Biochemist: The target is a copper-binding protein from Pseudomonadota: MGKPAAGQTVHMANGKVTTVDTGTNVVTLAHEPVKSLNWPVMTMGFQVKDKMLLDKLIVGKTVDFEFTQAAKGYVITNE

The starting nanobody, numbered sequentially along its chain, is: QVQLVESGGGSVQAGGSLRLSCAASGNISELYAMGWFRQGPGKEREGVASIILRSGKTYYTDSVKGRFTISQDNAKNTIYLQMNSLKPEDTAMYFCAGATFIFYGHIMDQFYSYWGRGTQVTVSS

Computed backbone of the complex, before any changes:
């Protein structure tokens, strides 16, 4: 589990990395449903703040990952 | 902050057309997507259409495909919803919404941070 801010829930997901934008540190993933949020299968962008995490997220690779909701989207906190 | 203001609602007979507009102002560089939602009497709010602002890629709920078209005018920071072949079932308050991150395919209200006050569309049989 990552390091959520107080009162935040950490969510678990599995998905295939579809794009990595190193200029914005946004990674898009085609992920399986996220039951904790009642999300269906979809592709969406996640912010990745940790450079070492970003380096592990390679286009075409399927990963299990943790994320939290931030003010303007979602942030991957662990892979 | 982003402000969203809808216009263009009204009453029309079944088979008619309406065009809704939603103008965005404020910190609009935050927005990655905009969309339309609607809430009919006694119903939950549902997604109607969305557009990814940078790419122009669009998505629709199944019940409006072929009848509604979402579009944008980036110079005016405005999106539109052209609604053709209207049915009584389309009667609802229509809301414009804006999202601050990118997502594809689904039009889920939990992804949208900014909301207009809505504009009423009434389709009589």
């Amino acid at each position: 589990m990552g390091k959520p801010a107080a009162g935040q829930t950490v969510h678990m997901a599995n998905g295939k990395v579809t794009t990595v934008d190193t200029g914005t540190n946004v990674v898009t993933l085609a992920h399986e449903p996220v039951k904790s949020l009642n999300w269906p299968v979809m592709t969406m962008g996640f912010q990745v703040k940790d450079k070492m995490l970003l380096d592990k997220l390679i286009v075409g690779k399927t990963v299990d990952f943790e994320f939290t909701q931030a003010a303007k989207g979602y942030v991957i906190t662990n892979e | 902050q982003v402000q969203l203001v809808e216009s263009g609602g009204g009453s029309v007979q079944a088979g008619g057309s309406l065009r809704l507009s939603c103008a965005a102002s404020g910190n609009i560089s935050e927005l990655y997507a905009m969309g339309w939602f609607r809430q009919g009497p006694g119903k939950e709010r549902e997604g109607v259409a969305s557009i990814i602002l940078r790419s122009g890629k669009t998505y629709y709920t199944d019940s409006v495909k072929g009848r509604f078209t979402i579009s944008q005018d980036n110079a005016k920071n405005t999106i539109y919803l052209q609604m053709n072949s209207l049915k009584p079932e389309d009667t609802a308050m229509y809301f414009c919404a804006g999202a601050t991150f990118i997502f594809y395919g689904h039009i889920m209200d939990q992804f949208y941070s900014y909301w207009g006050r809505g504009t009423q569309v009434t389709v009589s049989s």

Structural biologist: Every structure and outcome we discuss is computed, and none is measured.

Biochemist: Is binding lost with the nanobody mutations T100→I and M108→N?

Structural biologist: Yes, predicted binding declines sharply. In the binder's CDR3 loop, T100 hydrogen-bonds to the backbone of target K72, and M108 rests against target P40. Losing a hydroxyl and a nonpolar contact could both matter, but the mutant cannot be placed reliably.

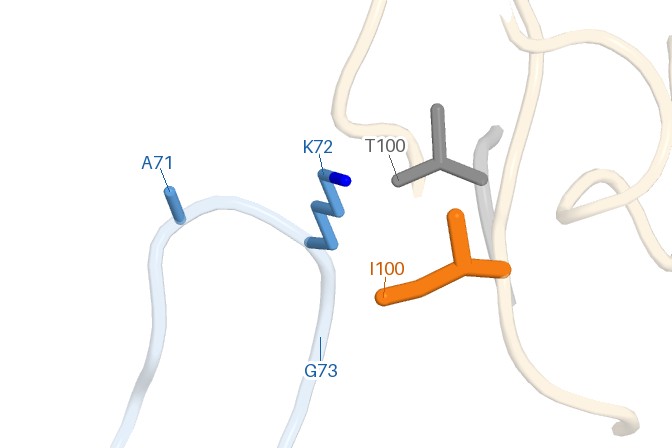
T100→I beside target A71, K72 and G73, with the old side chain gray, the new one orange and target residues blue. Throughout, dashed lines are the polar contacts of just the one model drawn; the description keeps to bonds found in a majority of the models.

Biochemist: Is the mutant with F101→P, Q110→R and F111→Y predicted to be the better binder?

Structural biologist: No, predicted far worse, with no dependable pose. Originally, F101 touches target M44, G73 and Y74, Q110 hydrogen-bonds to target W39, and F111 meets target W39, M42 and M44. Removing a ring and adding polarity probably suits this greasy patch poorly.

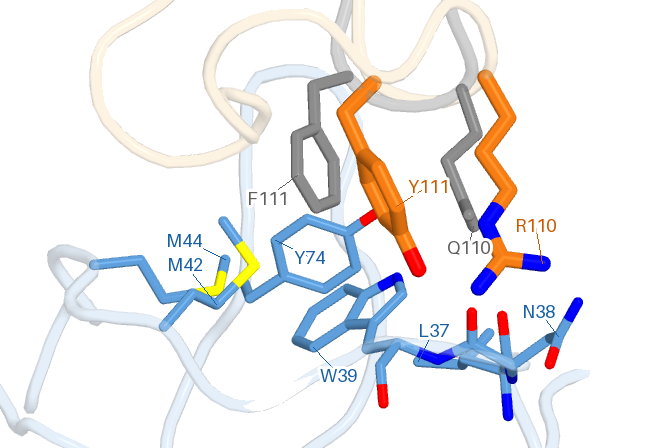
F111→Y and Q110→R, overlaid on the baseline pose, near target W39, M42 and M44.

Biochemist: In your view, do Y104→N and F111→R make the binder stick better?

Structural biologist: No, they make predicted binding much worse. Y104 lies against target T43 and pairs with its backbone. The mutant's placement is uncertain, but arginine at 111 would bring charge into the target's methionine-rich patch.

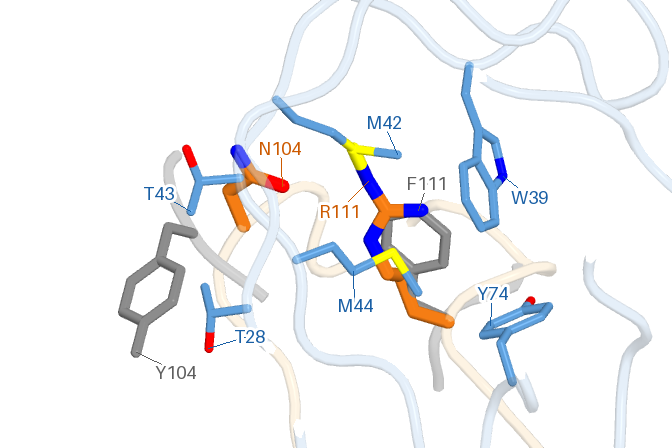
F111→R and Y104→N near target W39, M42, T43 and M44.

Biochemist: Is binding diminished with H106→M and F111→Y?

Structural biologist: Yes, greatly diminished in the prediction, with no convincing pose. H106 touches target P40 and M42 and hydrogen-bonds to the V41 backbone. Methionine's side chain cannot replace that bond, while tyrosine adds a hydroxyl to a nonpolar contact.

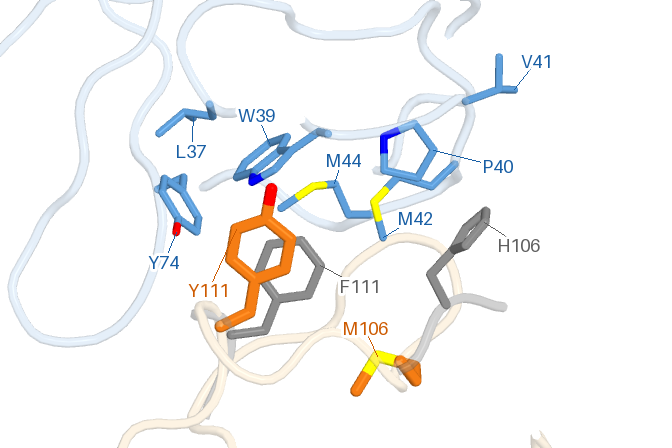
F111→Y and H106→M, overlaid on the baseline pose, near target W39, P40, V41 and M42.

Biochemist: Estimate whether F103→W with H106→I improves, impairs or maintains binding.

Structural biologist: It likely impairs it severely. F103 leans on target M44, where tryptophan may be too bulky, and isoleucine lacks histidine's flat, polar ring. Neither new side chain can be located with confidence.

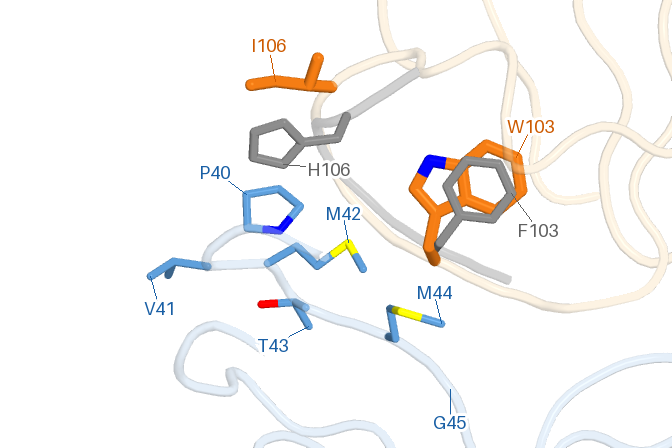
F103→W and H106→I along target P40 through G45.

Biochemist: Is binding lost with T100→W and H106→M?

Structural biologist: Yes, predicted binding falls steeply, leaving no trustworthy pose. Both original side chains hydrogen-bond to the target's backbone, at K72 and V41, and the larger tryptophan and nonpolar methionine may fit those sites badly.

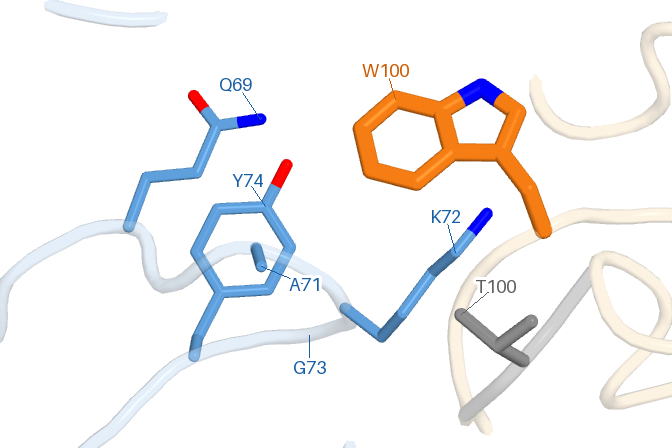
T100→W near target K72, G73 and Y74.

Biochemist: Is the mutant with I102→E and Y104→I predicted to bind better?

Structural biologist: No, predicted worse. Both positions keep their backbone hydrogen bonds, to target G45 and T43 respectively, as these need no particular side chain. Binder H106 loses its bond to target V41, though that may not be the cause.

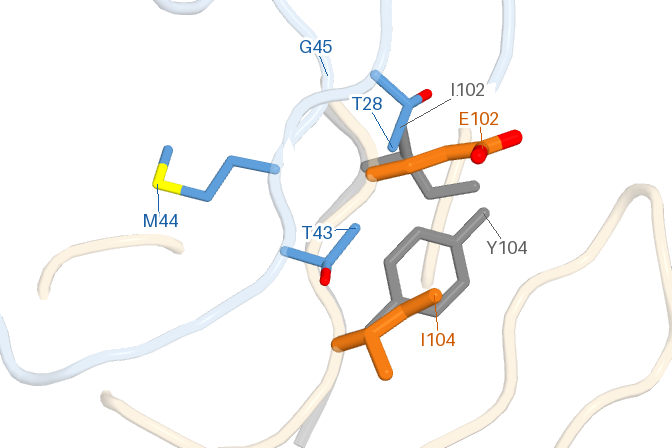
Y104→I and I102→E near target T28, T43, M44 and G45.

Biochemist: Do T58→P, I102→E and D109→E make the binder stick better?

Structural biologist: Yes, they greatly improve predicted binding, and this mutant becomes the baseline. Position 102 keeps its backbone bond to target G45, while 58 and 109 make no lasting contact before or after. Binder M108 gains contact with target M42, perhaps tightening the hydrophobic cluster, but Y104 loses its packing against target T43, and H106 its bond to target V41. The contacts hardly explain so large a gain, and no single mutation can take the credit.

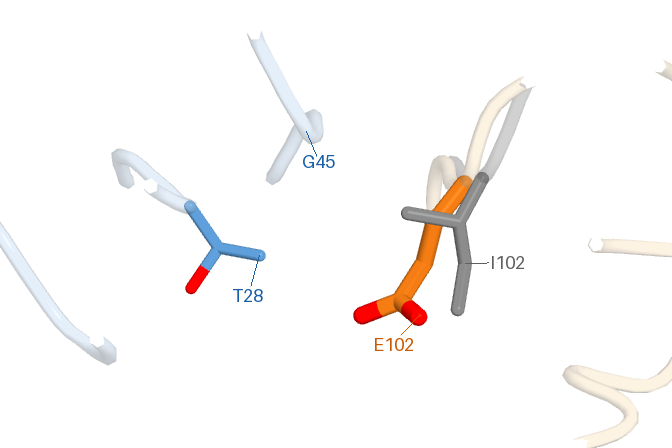
I102→E beside target T28 and G45.

Biochemist: Is binding diminished with I28→V, E30→D and K57→S?

Structural biologist: Yes, predicted binding is diminished. The shorter D30 keeps the salt bridge to target K72, and binder positions 28 and 57 have no steady contact either way, so the contacts offer no explanation.

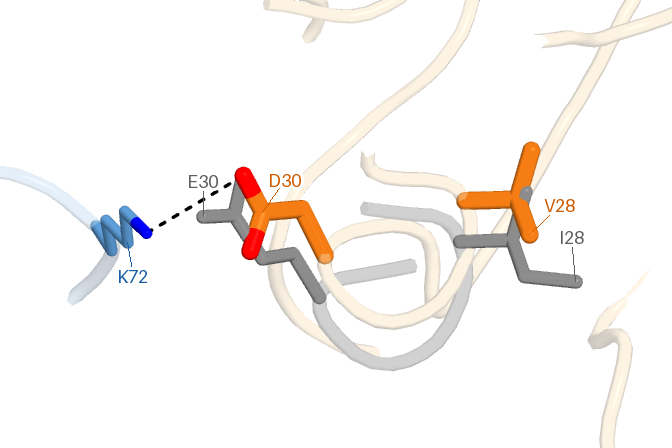
E30→D and I28→V with target K72.

Biochemist: Would you expect A33→Q with K57→S to improve, impair or maintain binding?

Structural biologist: The pair likely improves it, and both join the baseline. Neither position holds a target contact, before or after. Binder E102 now touches target T28 while F103 loses contact with target M42, suggesting an indirect adjustment of CDR3.

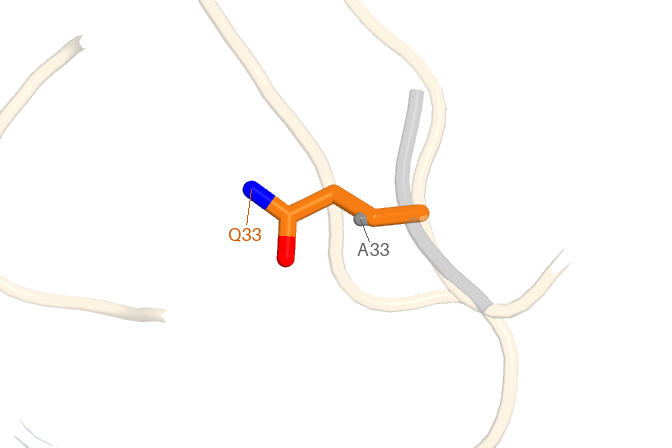
A33→Q, with no target residue close enough to draw.

Biochemist: Is binding lost with F103→Q, M108→E and F111→V?

Structural biologist: Yes, predicted binding drops heavily, and no reliable pose emerges. F103 only grazes target T43 and M44, but M108 and F111 together cover target W39, P40, M42 and M44. A charge and a smaller side chain would plausibly undo that packing.

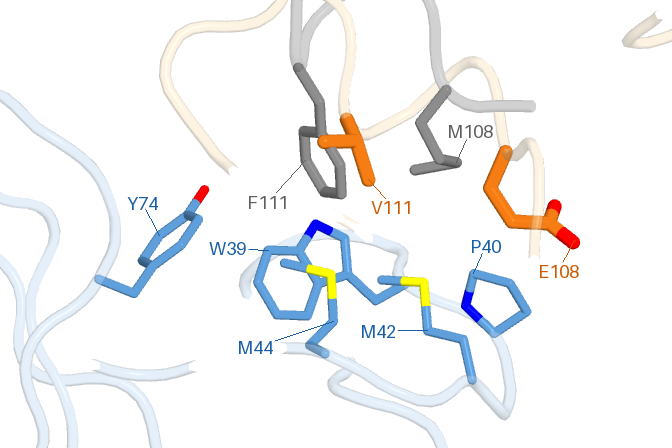
F111→V and M108→E near target W39, P40, M42 and M44.

Biochemist: Is the mutant with E102→F, Y104→F and M108→Y predicted to be the better binder?

Structural biologist: No, predicted far worse. Both backbone bonds survive, F102 trades target T28 for V26 and G45, and F104 touches target T43. However, Y108 keeps only target P40, H106 loses target M42, F111 loses target M44, and T100 loses its bond to target K72. The new contacts apparently cannot compensate.

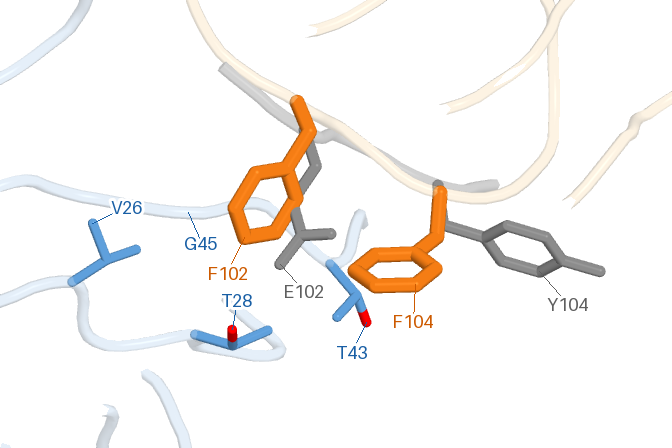
E102→F and Y104→F near target V26, T28, T43 and G45.

Biochemist: Do you think I28→V and E30→D make the binder stick better?

Structural biologist: No, predicted binding stays roughly where it was, and the baseline stands. Position 28 still has no steady contact, and aspartate keeps glutamate's packing and salt bridge with target K72, so either acid seems adequate.

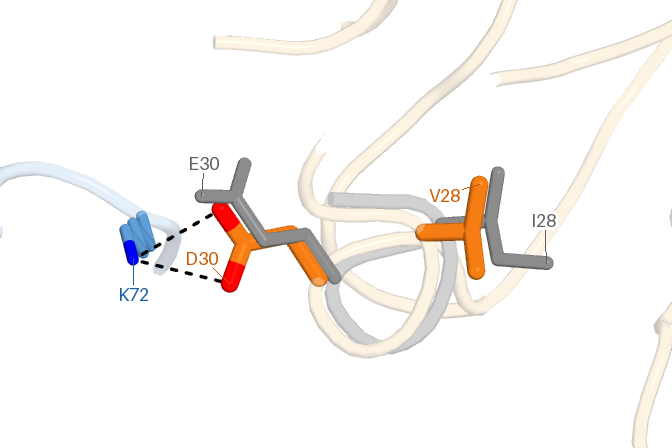
E30→D and I28→V with target K72.

Biochemist: Is binding diminished with E30→D and Y32→K?

Structural biologist: No, it is predicted to be about the same, and neither is kept. D30 still pairs with target K72. Position 32 loses its faint touch on target V26, and E102 its contact with target T28, so both seem dispensable.

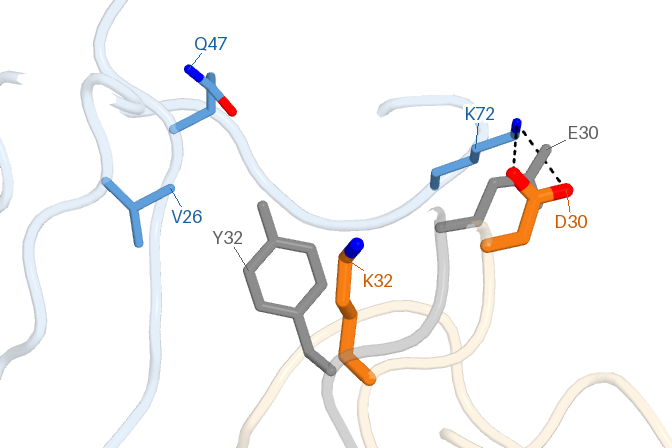
E30→D and Y32→K near target V26, Q47 and K72.

Biochemist: Estimate the effect on binding of Y32→N, Y104→F and M108→Y.

Structural biologist: They likely impair it greatly. N32 no longer brushes target V26, E102 leaves target T28, and F104 keeps its backbone bond. Y108 touches target W39 and P40 and hydrogen-bonds to the N38 backbone, but gives up M42. Both mutants combining F104 with Y108 fare badly and lose that contact, although the two mutations are never separated.

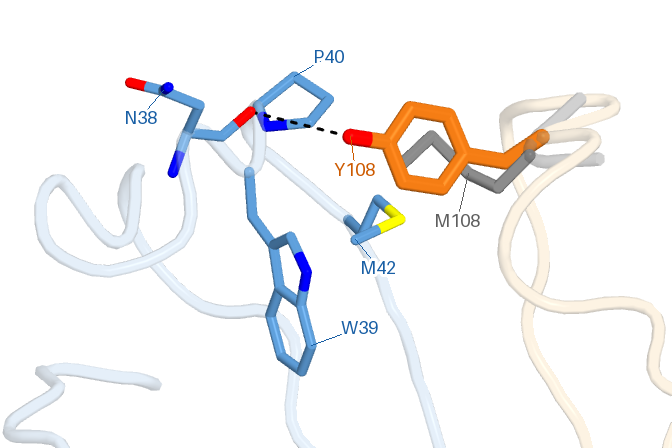
M108→Y near target N38, W39, P40 and M42.

Biochemist: Is binding lost with T100→E and F101→A?

Structural biologist: Yes, predicted binding declines sharply, and the pose becomes uncertain. Glutamate lacks threonine's hydroxyl for bonding to the backbone of target K72, and alanine is probably too small to span target M44, G73 and Y74.

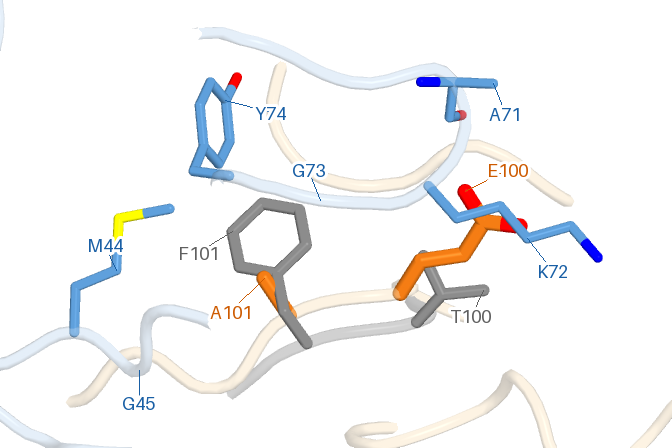
F101→A and T100→E near target M44, K72, G73 and Y74.

Biochemist: Is the mutant with E30→A, H106→M and M108→I predicted to bind better?

Structural biologist: No, predicted far worse, without a credible placement. Alanine cannot form the salt bridge to target K72, and the other mutations reshape two side chains that sit against target P40 and M42. Any of them could contribute.

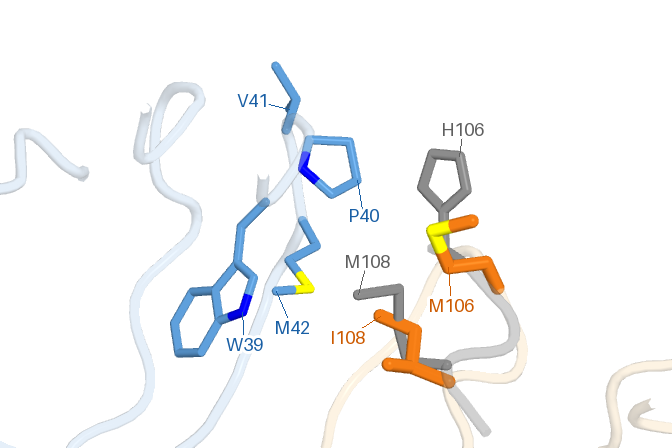
M108→I and H106→M near target W39, P40, V41 and M42.

Biochemist: Which design comes out best overall?

Structural biologist: The one carrying A33→Q, K57→S, T58→P, I102→E and D109→E. It is predicted to bind far better than the start, with moderate confidence in its interface.

Its sequence is: QVQLVESGGGSVQAGGSLRLSCAASGNISELYQMGWFRQGPGKEREGVASIILRSGSPYYTDSVKGRFTISQDNAKNTIYLQMNSLKPEDTAMYFCAGATFEFYGHIMEQFYSYWGRGTQVTVSS

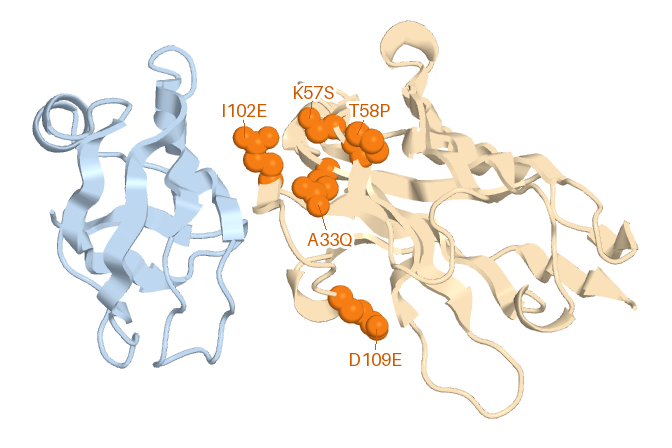
The final complex, with the target pale blue, the binder pale orange and the mutated side chains as orange spheres.

Biochemist: What does this target want from a binder?

Structural biologist: The predictions favor a CDR3 that covers the target's nonpolar patch with rings and a flexible methionine: F101 on target M44, G73 and Y74, F111 on target W39, M42 and M44, and H106 and M108 on target P40 and M42. Binder positions 102 and 104 supply backbone hydrogen bonds to target G45 and T43, which survive several side-chain changes. Beside target K72, the favored residues are a small hydrogen-bonding threonine at 100 and either acid at 30.

The predictions argue against adding charge over the patch, shrinking its phenylalanines, or replacing T100, H106 or M108, though all of this rests on combined mutations. The predicted gains come from leaving that core intact while changing position 102 and residues outside the interface.